# Nanobody variants against a Mucilaginibacter transcriptional repressor

A tryptophan on a helix marked the site addressed on the target, a transcriptional repressor from Mucilaginibacter. Around it lay aliphatic and charged side chains and a short loop. The binder was a nanobody (VHH) of 119 residues. All structures and binding effects described here were computed, and none was measured.

Target sequence: MNYQTQIHRASKSRLTEKQKEYNRVNDLIVEFINTLTDTKDAEFLWLEITKKGYKMSITSFYSRLKKLVEAGLIIKIHVANNKFVYKSTLY

Starting binder: EVQLVESGGGLVQPGGSLTLSCAASGSISSLALTAWYRQAPGKKRELVAGIFRSGYPVYMDSVKGRFTISRDNAKNSVYLQMNSLRAEDTAVYYCAAELHSSESWMDYWGQGTLVTVSS

Co-folded model of the target and the binder:
């Protein structure tokens, strides 16, 4: 077994549990946004997810929203100078 | 490196008011989030209110309408105005800040200031 295989196994093992939780929280974010009939900014969404017990840094939350938009799971709308809101793809 | 120092805690009667201050040793305008947490005896530390870099404030439901968070960049300070205080607001209040945090917590914490609301 070579050095690259050992590094890959260790990283994969540690990331698998963290990756599962990362994905589950992303699914909860999408589920929550899908309950909304209007648009909300990132700070509102962060607070609501925090209230549900899923604590994360605001910097990490911005990154998650970016990935969810890129994946087509939510829609980002530019509403004013550097202001963005997010909405469900269902409406 | 940012150091946070809270002040303004004390003893107050129910219905009273207090203003907490959090003075930062580094530039507070560079922080992604500055927030107040509190911990009552035997309870977990919980978020109370936060103010984002943009100046946008957020509040937990238990304090919304009674507490106001604000920031003064010139004084490099964040404030928590607490009105209509109740016994359940009794706690040690901590100022915390995120500059570039990992996924689940703040980068910097103050030492705490005690607020006692006694009937």
């Amino acid at each position: 077994m070579n050095y690259q295989t050992q590094i890959h196994r260790a990283s994969k093992s540690r990331l698998t549990e963290k990756q599962k939780e990362y994905n589950r929280v992303n699914d909860l974010i999408v589920e929550f946004i899908n309950t909304l009939t209007d648009t909300k900014d990132a700070e509102f969404l962060w607070l609501e997810i925090t209230k549900k017990g899923y604590k994360m840094s605001i910097t990490s939350f911005y990154s998650r929203l970016k990935k969810l938009v890129e994946a087509g799971l939510i829609i980002k709308i530019h509403v004013a100078n550097n202001k963005f809101v997010y909405k469900s793809t269902l409406y | 490196e940012v150091q946070l120092v809270e002040s303004g805690g004390g003893l107050v009667q129910p219905g009273g008011s207090l203003t907490l201050s959090c003075a930062a040793s580094g530039s507070i305008s560079s922080l992604a989030l500055t927030a107040w947490y509190r911990q009552a005896p035997g309870k977990k530390r919980e978020l109370v209110a936060g103010i984002f870099r943009s100046g946008y404030p957020v509040y937990m439901d238990s304090v919304k309408g009674r507490f106001t968070i604000s920031r003064d960049n010139a004084k490099n300070s964040v404030y928590l105005q607490m009105n209509s205080l109740r016994a359940e607001d009794t706690a040690v209040y901590y100022c915390a800040a995120e500059l570039h945090s990992s996924e689940s917590w703040m980068d910097y914490w103050g030492q705490g200031t005690l607020v006692t609301v006694s009937s």

Residues are numbered sequentially along each chain, not by an antibody scheme, and every mutation was in the binder. In the starting model, binder L33, L47 and F52 gathered around target W46. Binder Y56 and V58 rested on target E43 and L47, respectively, while binder M60 and D61 met target K51. CDR3 engaged target S57 to T59. The starting design served as the first lead.

## 1. Y59→N

The prediction for Y59→N was that binding went down. In the starting design, this CDR2 tyrosine only grazed target L47, and the asparagine candidate could not be placed reliably. So marginal a contact did not explain the loss, though the ring may have supported the nanobody's own structure. The mutation was dropped.

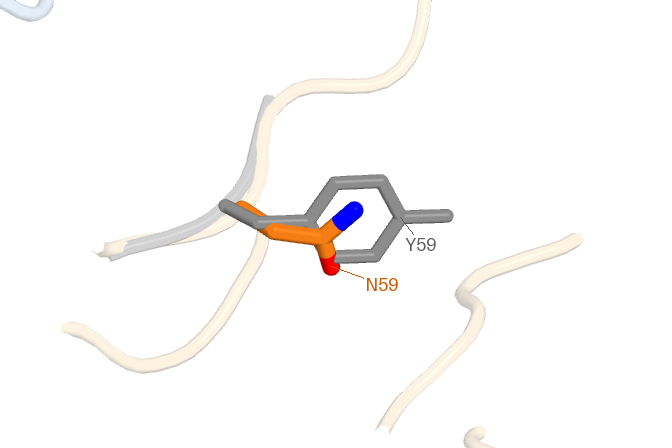
Y59→N laid onto the earlier pose, with the old side chain gray and the new one orange; target residues, blue in close-ups, are too distant to appear. Only one of the repeated predictions is pictured each time, with dashes for its possible hydrogen bonds; a bond that most other predictions lack is treated as absent in the text.

## 2. F52→R

The modelled affinity of F52→R was far lower than that of the current lead. Binder F52, in CDR2, had nestled against target E43, W46 and I58, whereas the arginine candidate gave no dependable binding geometry. A charged group was probably a poor substitute for a ring in this largely nonpolar space, even with a glutamate nearby. The lead was unchanged.

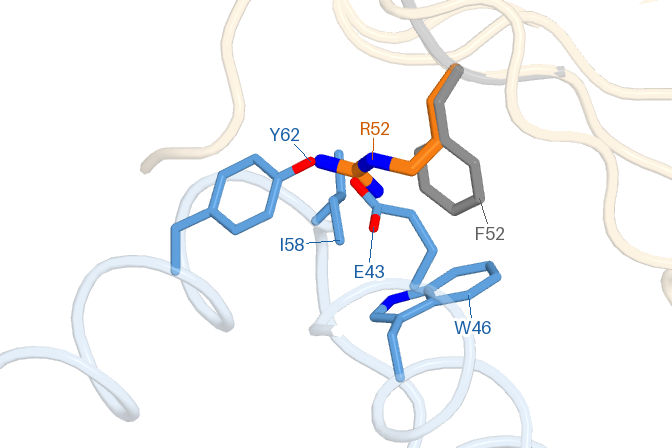
F52→R laid onto the earlier pose, with target E43, W46, I58 and Y62.

## 3. E103→K

When E103→K was introduced, predicted binding improved. The CDR3 glutamate had only brushed target S60, while residue 103 now made a backbone hydrogen bond to target S57. Binder H100 gained a backbone hydrogen bond to target T59, but binder E98 lost its bonds to that threonine and binder S102 lost its bond to target S57. The benefit may have come from the resettled loop or from the reversed charge. This candidate became the current lead.

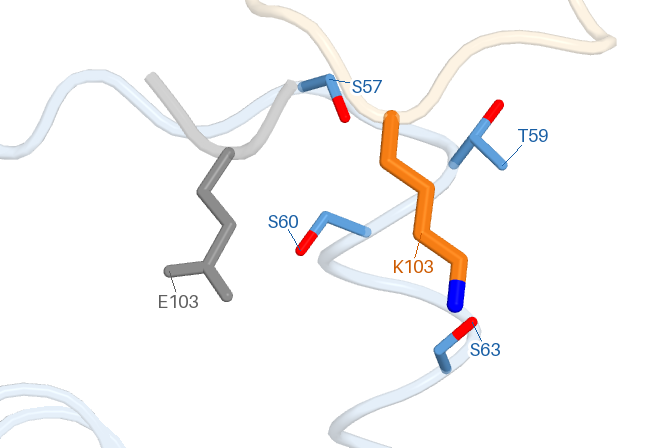
E103→K, with the old binder laid onto the new pose beside target S57, T59, S60 and S63.

## 4. Y56→N

Y56→N was flagged as raising computed affinity. In the current lead, this CDR2 tyrosine hydrogen-bonded to target D41 and lay against target E43. The shorter asparagine scarcely reached either, while binder V58 gained packing on target E43. Removing the ring may have let its neighbour settle closer, although the contacts did not clearly explain the gain. The mutation was carried forward with K103.

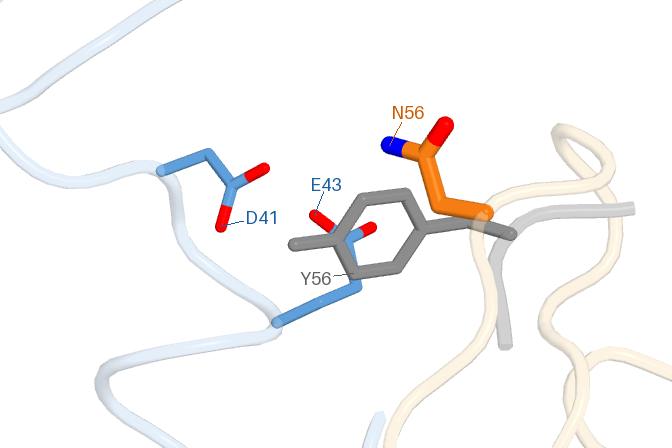
Y56→N beside target D41 and E43.

## 5. F52→R

On the updated lead, F52→R was predicted to be a strongly affinity-reducing change. The phenylalanine had still been seated against target E43, W46 and I58, and its replacement again left the complex without a trustworthy pose. The mutations at binder positions 56 and 103 had apparently not eased the need for this ring, and F52 stayed.

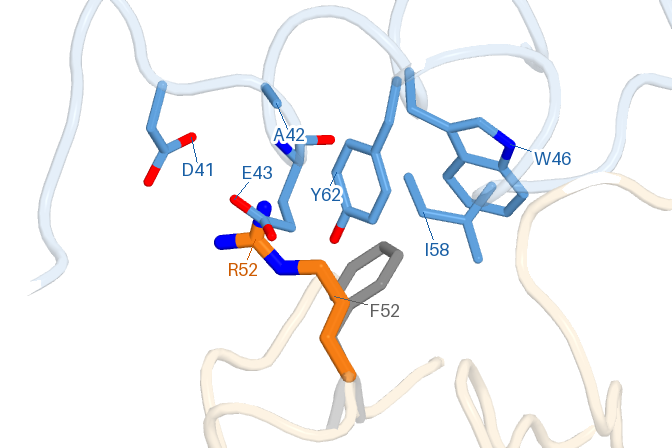
F52→R laid onto the earlier pose, among target residues including E43, W46 and I58.

## 6. A32→M

The mutation A32→M was made in CDR1, and the computed outcome was a decline in binding. Alanine had lightly touched target I58 and T59. Methionine reached target Y62, and binder E98 gained packing on target I58 and a hydrogen bond to the backbone of target T59. These additions did not account for the decline, which may have reflected the cost of fitting a longer side chain. Alanine was retained.

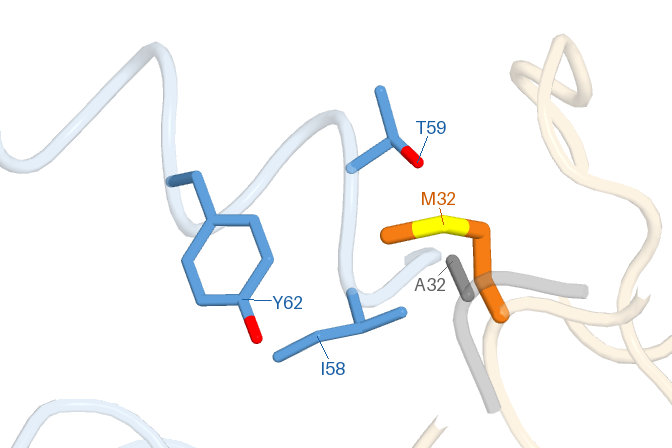
A32→M with target I58, T59 and Y62.

## 7. E98→D

For E98→D, the prediction was that binding fell sharply. This CDR3 glutamate had lain along target S57 and hydrogen-bonded to the backbone of target I58. The aspartate candidate had no reliable pose. Because aspartate keeps the charge but is one methylene shorter, reach probably mattered here. The current lead stood.

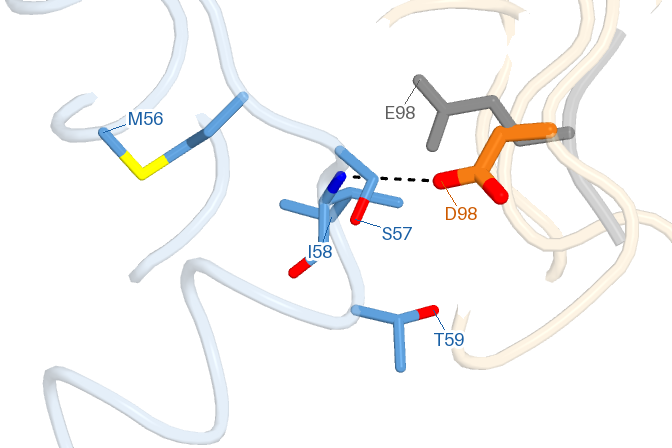
E98→D with target M56, S57, I58 and T59.

## 8. V58→I

Compared with the current lead, V58→I had a much lower predicted affinity. Valine at this CDR2 position sat against target E43 and L47; isoleucine kept the leucine contact but exchanged target E43 for W46. Both side chains are hydrophobic and β-branched, so the result suggested a snug space in which an extra carbon disturbed the fit. The mutation was not kept.

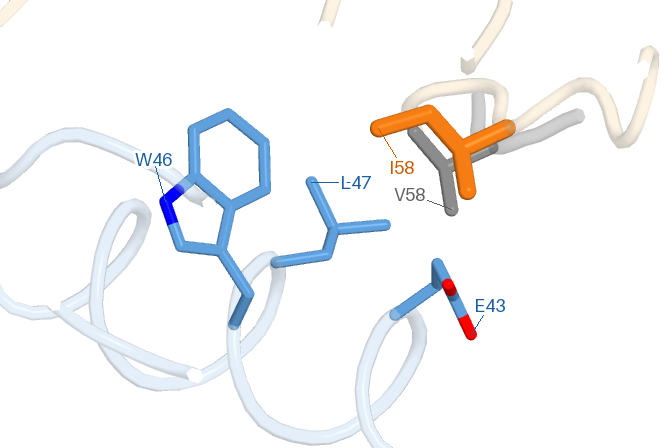
V58→I with target E43, W46 and L47.

## 9. E98→L

Introducing E98→L was expected to weaken binding greatly. The candidate could not be positioned with confidence. Leucine can offer nonpolar packing, as glutamate did on target S57, but its side chain cannot hydrogen-bond to the backbone of target I58. Together with the aspartate result, this implied a need for both length and a polar tip. E98 remained.

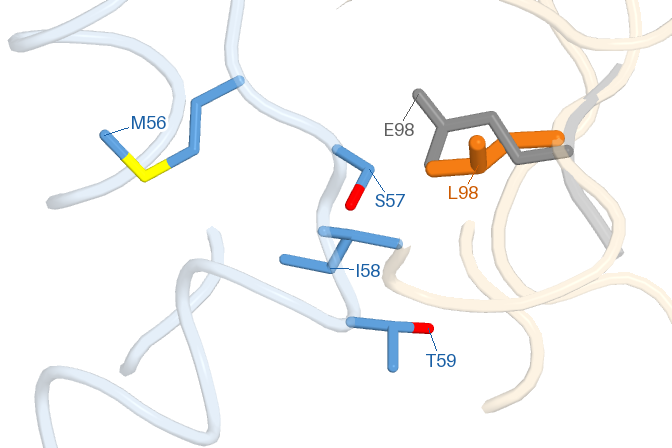
E98→L laid onto the earlier pose, with target M56 through T59.

## 10. K103→E

The reversion K103→E registered a drop in computed affinity. The backbone hydrogen bond to target S57 gave way to a salt bridge with target K18, outside the main site. Binder E98 gained packing on target I58, while binder V58 came off target E43. The new charge pair seemingly did not repay these rearrangements, and lysine was retained.

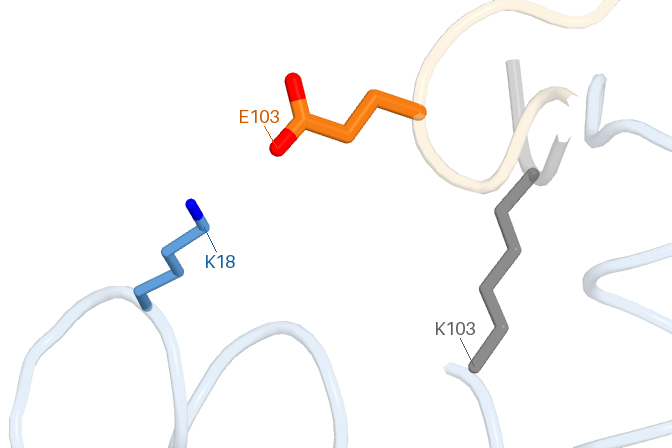
K103→E, with the old binder laid onto the new pose beside target K18.

## 11. Y59→W

In the modelled complex, Y59→W was an affinity-reducing change. Tryptophan, like tyrosine, made only glancing contact with target L47, so the interface offered no explanation. Aromatic character alone was apparently insufficient at this position, and the lead was unchanged.

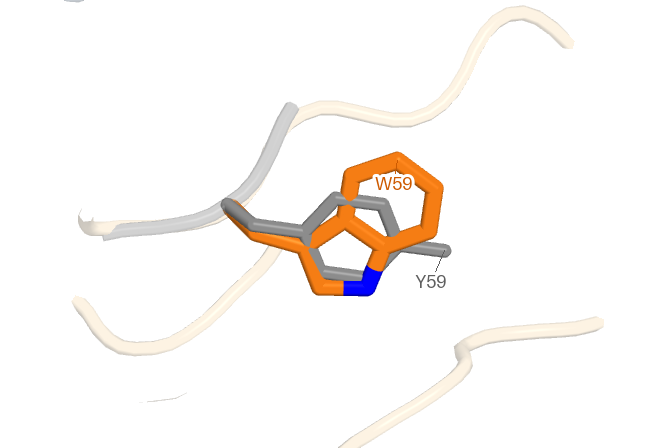
Y59→W, with no target residue near enough to be drawn.

## 12. Y59→N

Y59→N was applied again, now to the current lead, and the predicted result was weaker binding. Both residues stayed at the fringe of target L47, but the adjacent binder V58 lost its packing on target E43. Tyrosine may have helped position that strand in a way that neither asparagine nor tryptophan reproduced. It was kept.

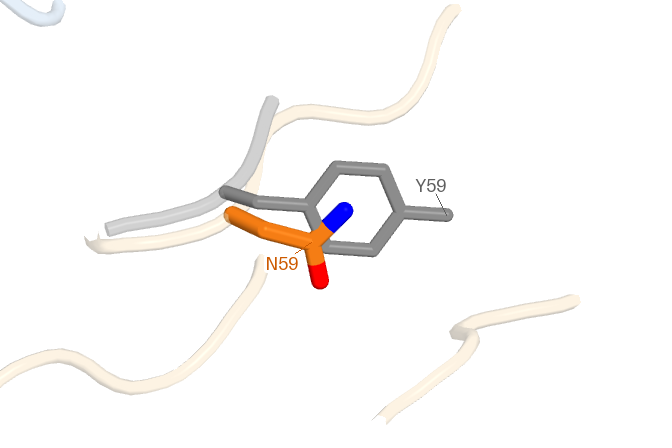
Y59→N, with no target residue within drawing range.

## 13. L99→D

The computed call for L99→D was that binding went up. Both side chains at this CDR3 position merely skimmed target T59, leaving the gain unexplained by contacts. Aspartate may have suited the loop's shape or its exposure to water better than leucine did. D99 joined N56 and K103 in the current lead.

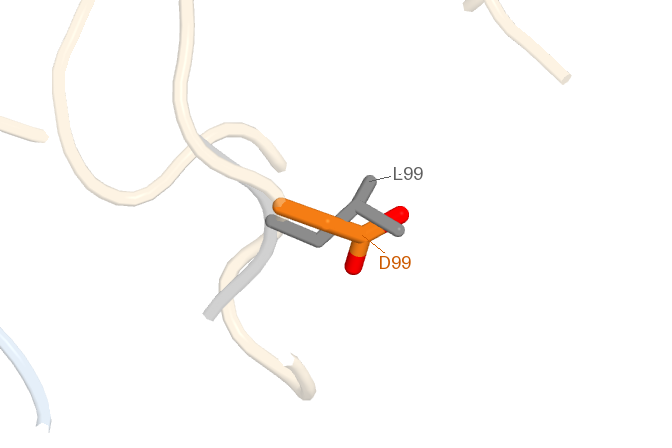
L99→D, with no target residue close enough to appear.

## 14. A32→L

The predicted affinity of A32→L was far below that of the current lead. Leucine pressed on target I58, where alanine had only bordered target I58 and T59, and binder K103 lost its backbone hydrogen bond to target S57. Added bulk in CDR1 may have disturbed the seating of CDR3. The candidate was set aside.

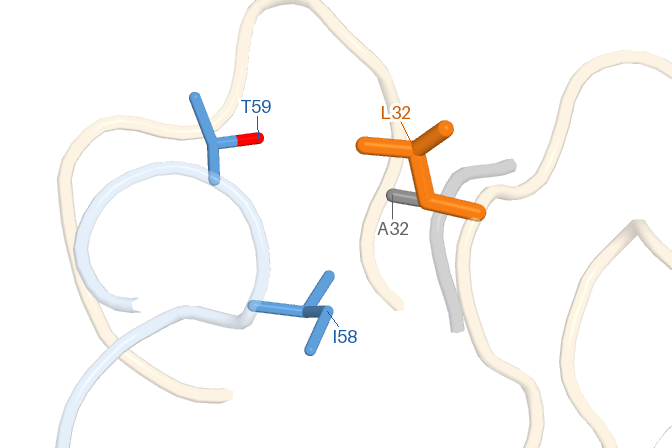
A32→L with target I58 and T59.

## 15. V58→I

When V58→I was introduced into the lead carrying D99, modelled binding weakened severely. As before, contact shifted from target E43 and L47 to target W46 and L47. The same response in a second background supported a tight size limit, and valine stayed.

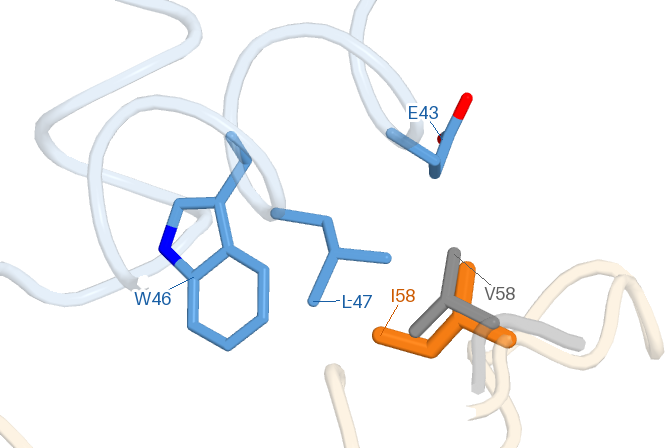
V58→I beside target E43, W46 and L47.

## 16. A32→T

A32→T was flagged as lowering predicted affinity. Threonine, like alanine, hardly met target I58 and T59, but the CDR3 contacts changed. Binder S102 gained a backbone hydrogen bond to target S57, and binder S104 paired backbone to backbone with target M56 and S57, while binder W105 lost its packing on target M56. Every larger residue tried at position 32 had fared worse, suggesting little spare room. Alanine was kept.

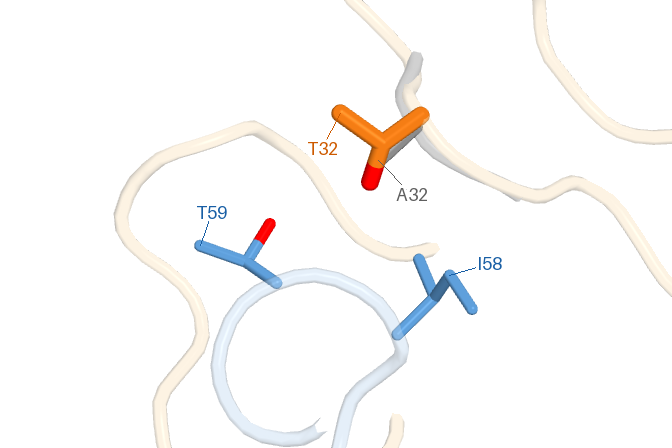
A32→T with target I58 and T59.

## 17. N56→R

N56→R was computed to be an affinity-enhancing change. In the current lead, the asparagine had come to hydrogen-bond with target D41. Arginine formed a salt bridge with that aspartate and also lay against target E43. Its long chain and positive tip plausibly suited this acidic patch better than neutral asparagine or tyrosine. This candidate became the current lead.

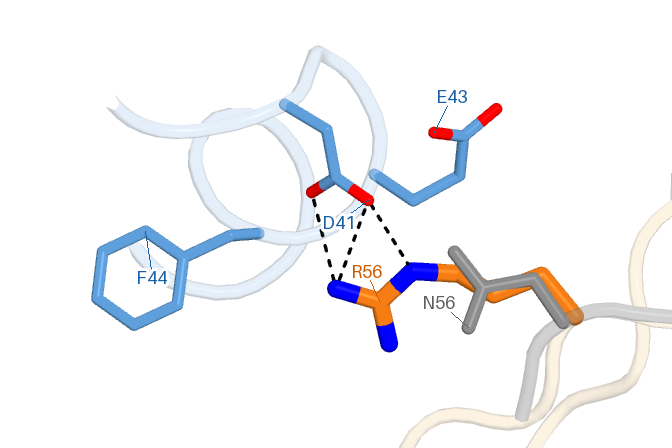
N56→R with target D41, E43 and F44.

## 18. F52→M

The mutation F52→M was made, and the predicted outcome was a steep decline in binding. Methionine contacted target E43, W46 and I58 just as phenylalanine had, so the partners alone did not explain the loss. A flat, rigid ring probably filled the space better than flexible methionine or arginine. F52 was retained.

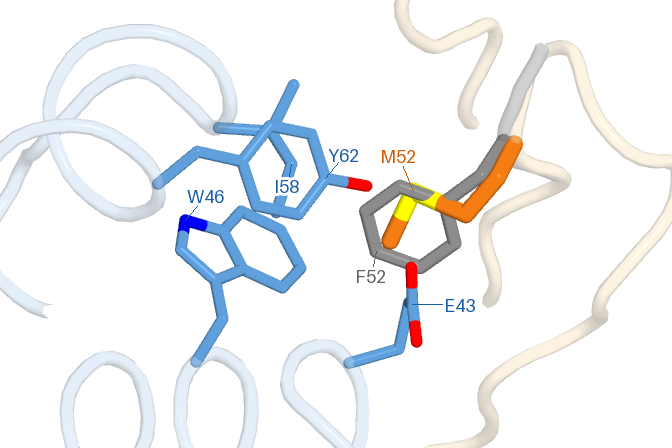
F52→M with target E43, W46, I58 and Y62.

## 19. R56→L

For R56→L, the prediction was that binding went down. Leucine preserved the packing on target E43 but gave up the salt bridge to target D41. This suggested that arginine's charge contributed beyond its nonpolar stem, and R56 stayed.

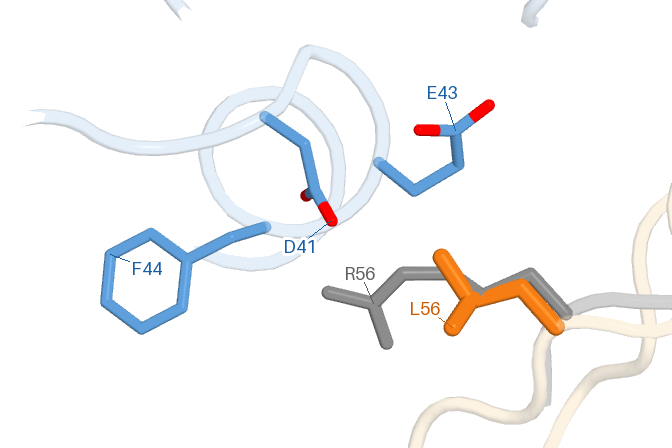
R56→L with target D41, E43 and F44.

## Final design and target preferences

The best design overall was candidate 17, which differed from the start by Y56→R/L99→D/E103→K. Its predicted binding was far better than that of the starting design, and its interface was modelled with confidence.

Final binder: EVQLVESGGGLVQPGGSLTLSCAASGSISSLALTAWYRQAPGKKRELVAGIFRSGRPVYMDSVKGRFTISRDNAKNSVYLQMNSLRAEDTAVYYCAAEDHSSKSWMDYWGQGTLVTVSS

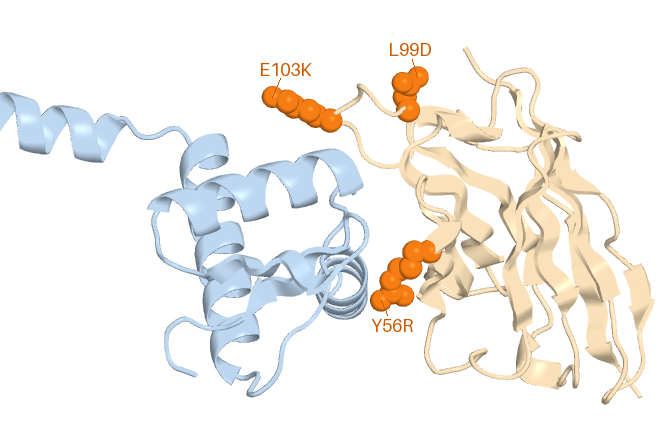
The whole final complex, with the target pale blue, the binder pale orange and the side chains that differ from the start as orange spheres.

The predictions favored a closely fitted nonpolar core around target W46, formed by binder L33, L47 and an aromatic F52, with a compact V58 against target E43 and L47. Complementary charges flanked it: binder R56 paired with target D41, and binder D61 with target K51, on which binder M60 also rested. In CDR3, they favored a full-length glutamate at 98 to reach the backbone of target I58, aspartate over leucine at 99, and lysine over glutamate at 103, which made backbone hydrogen bonds to target S57 and S60. Binder W105 covered target K55 and M56, although it, like binder L33, L47, M60 and D61, was never varied.

The largest predicted penalties in the binder came from replacing F52 or E98, enlarging V58 to isoleucine, or placing leucine at 32. The predictions also favored avoiding methionine or threonine at 32, keeping the positive charge at 56, and leaving Y59 in place despite its minimal contact with the target.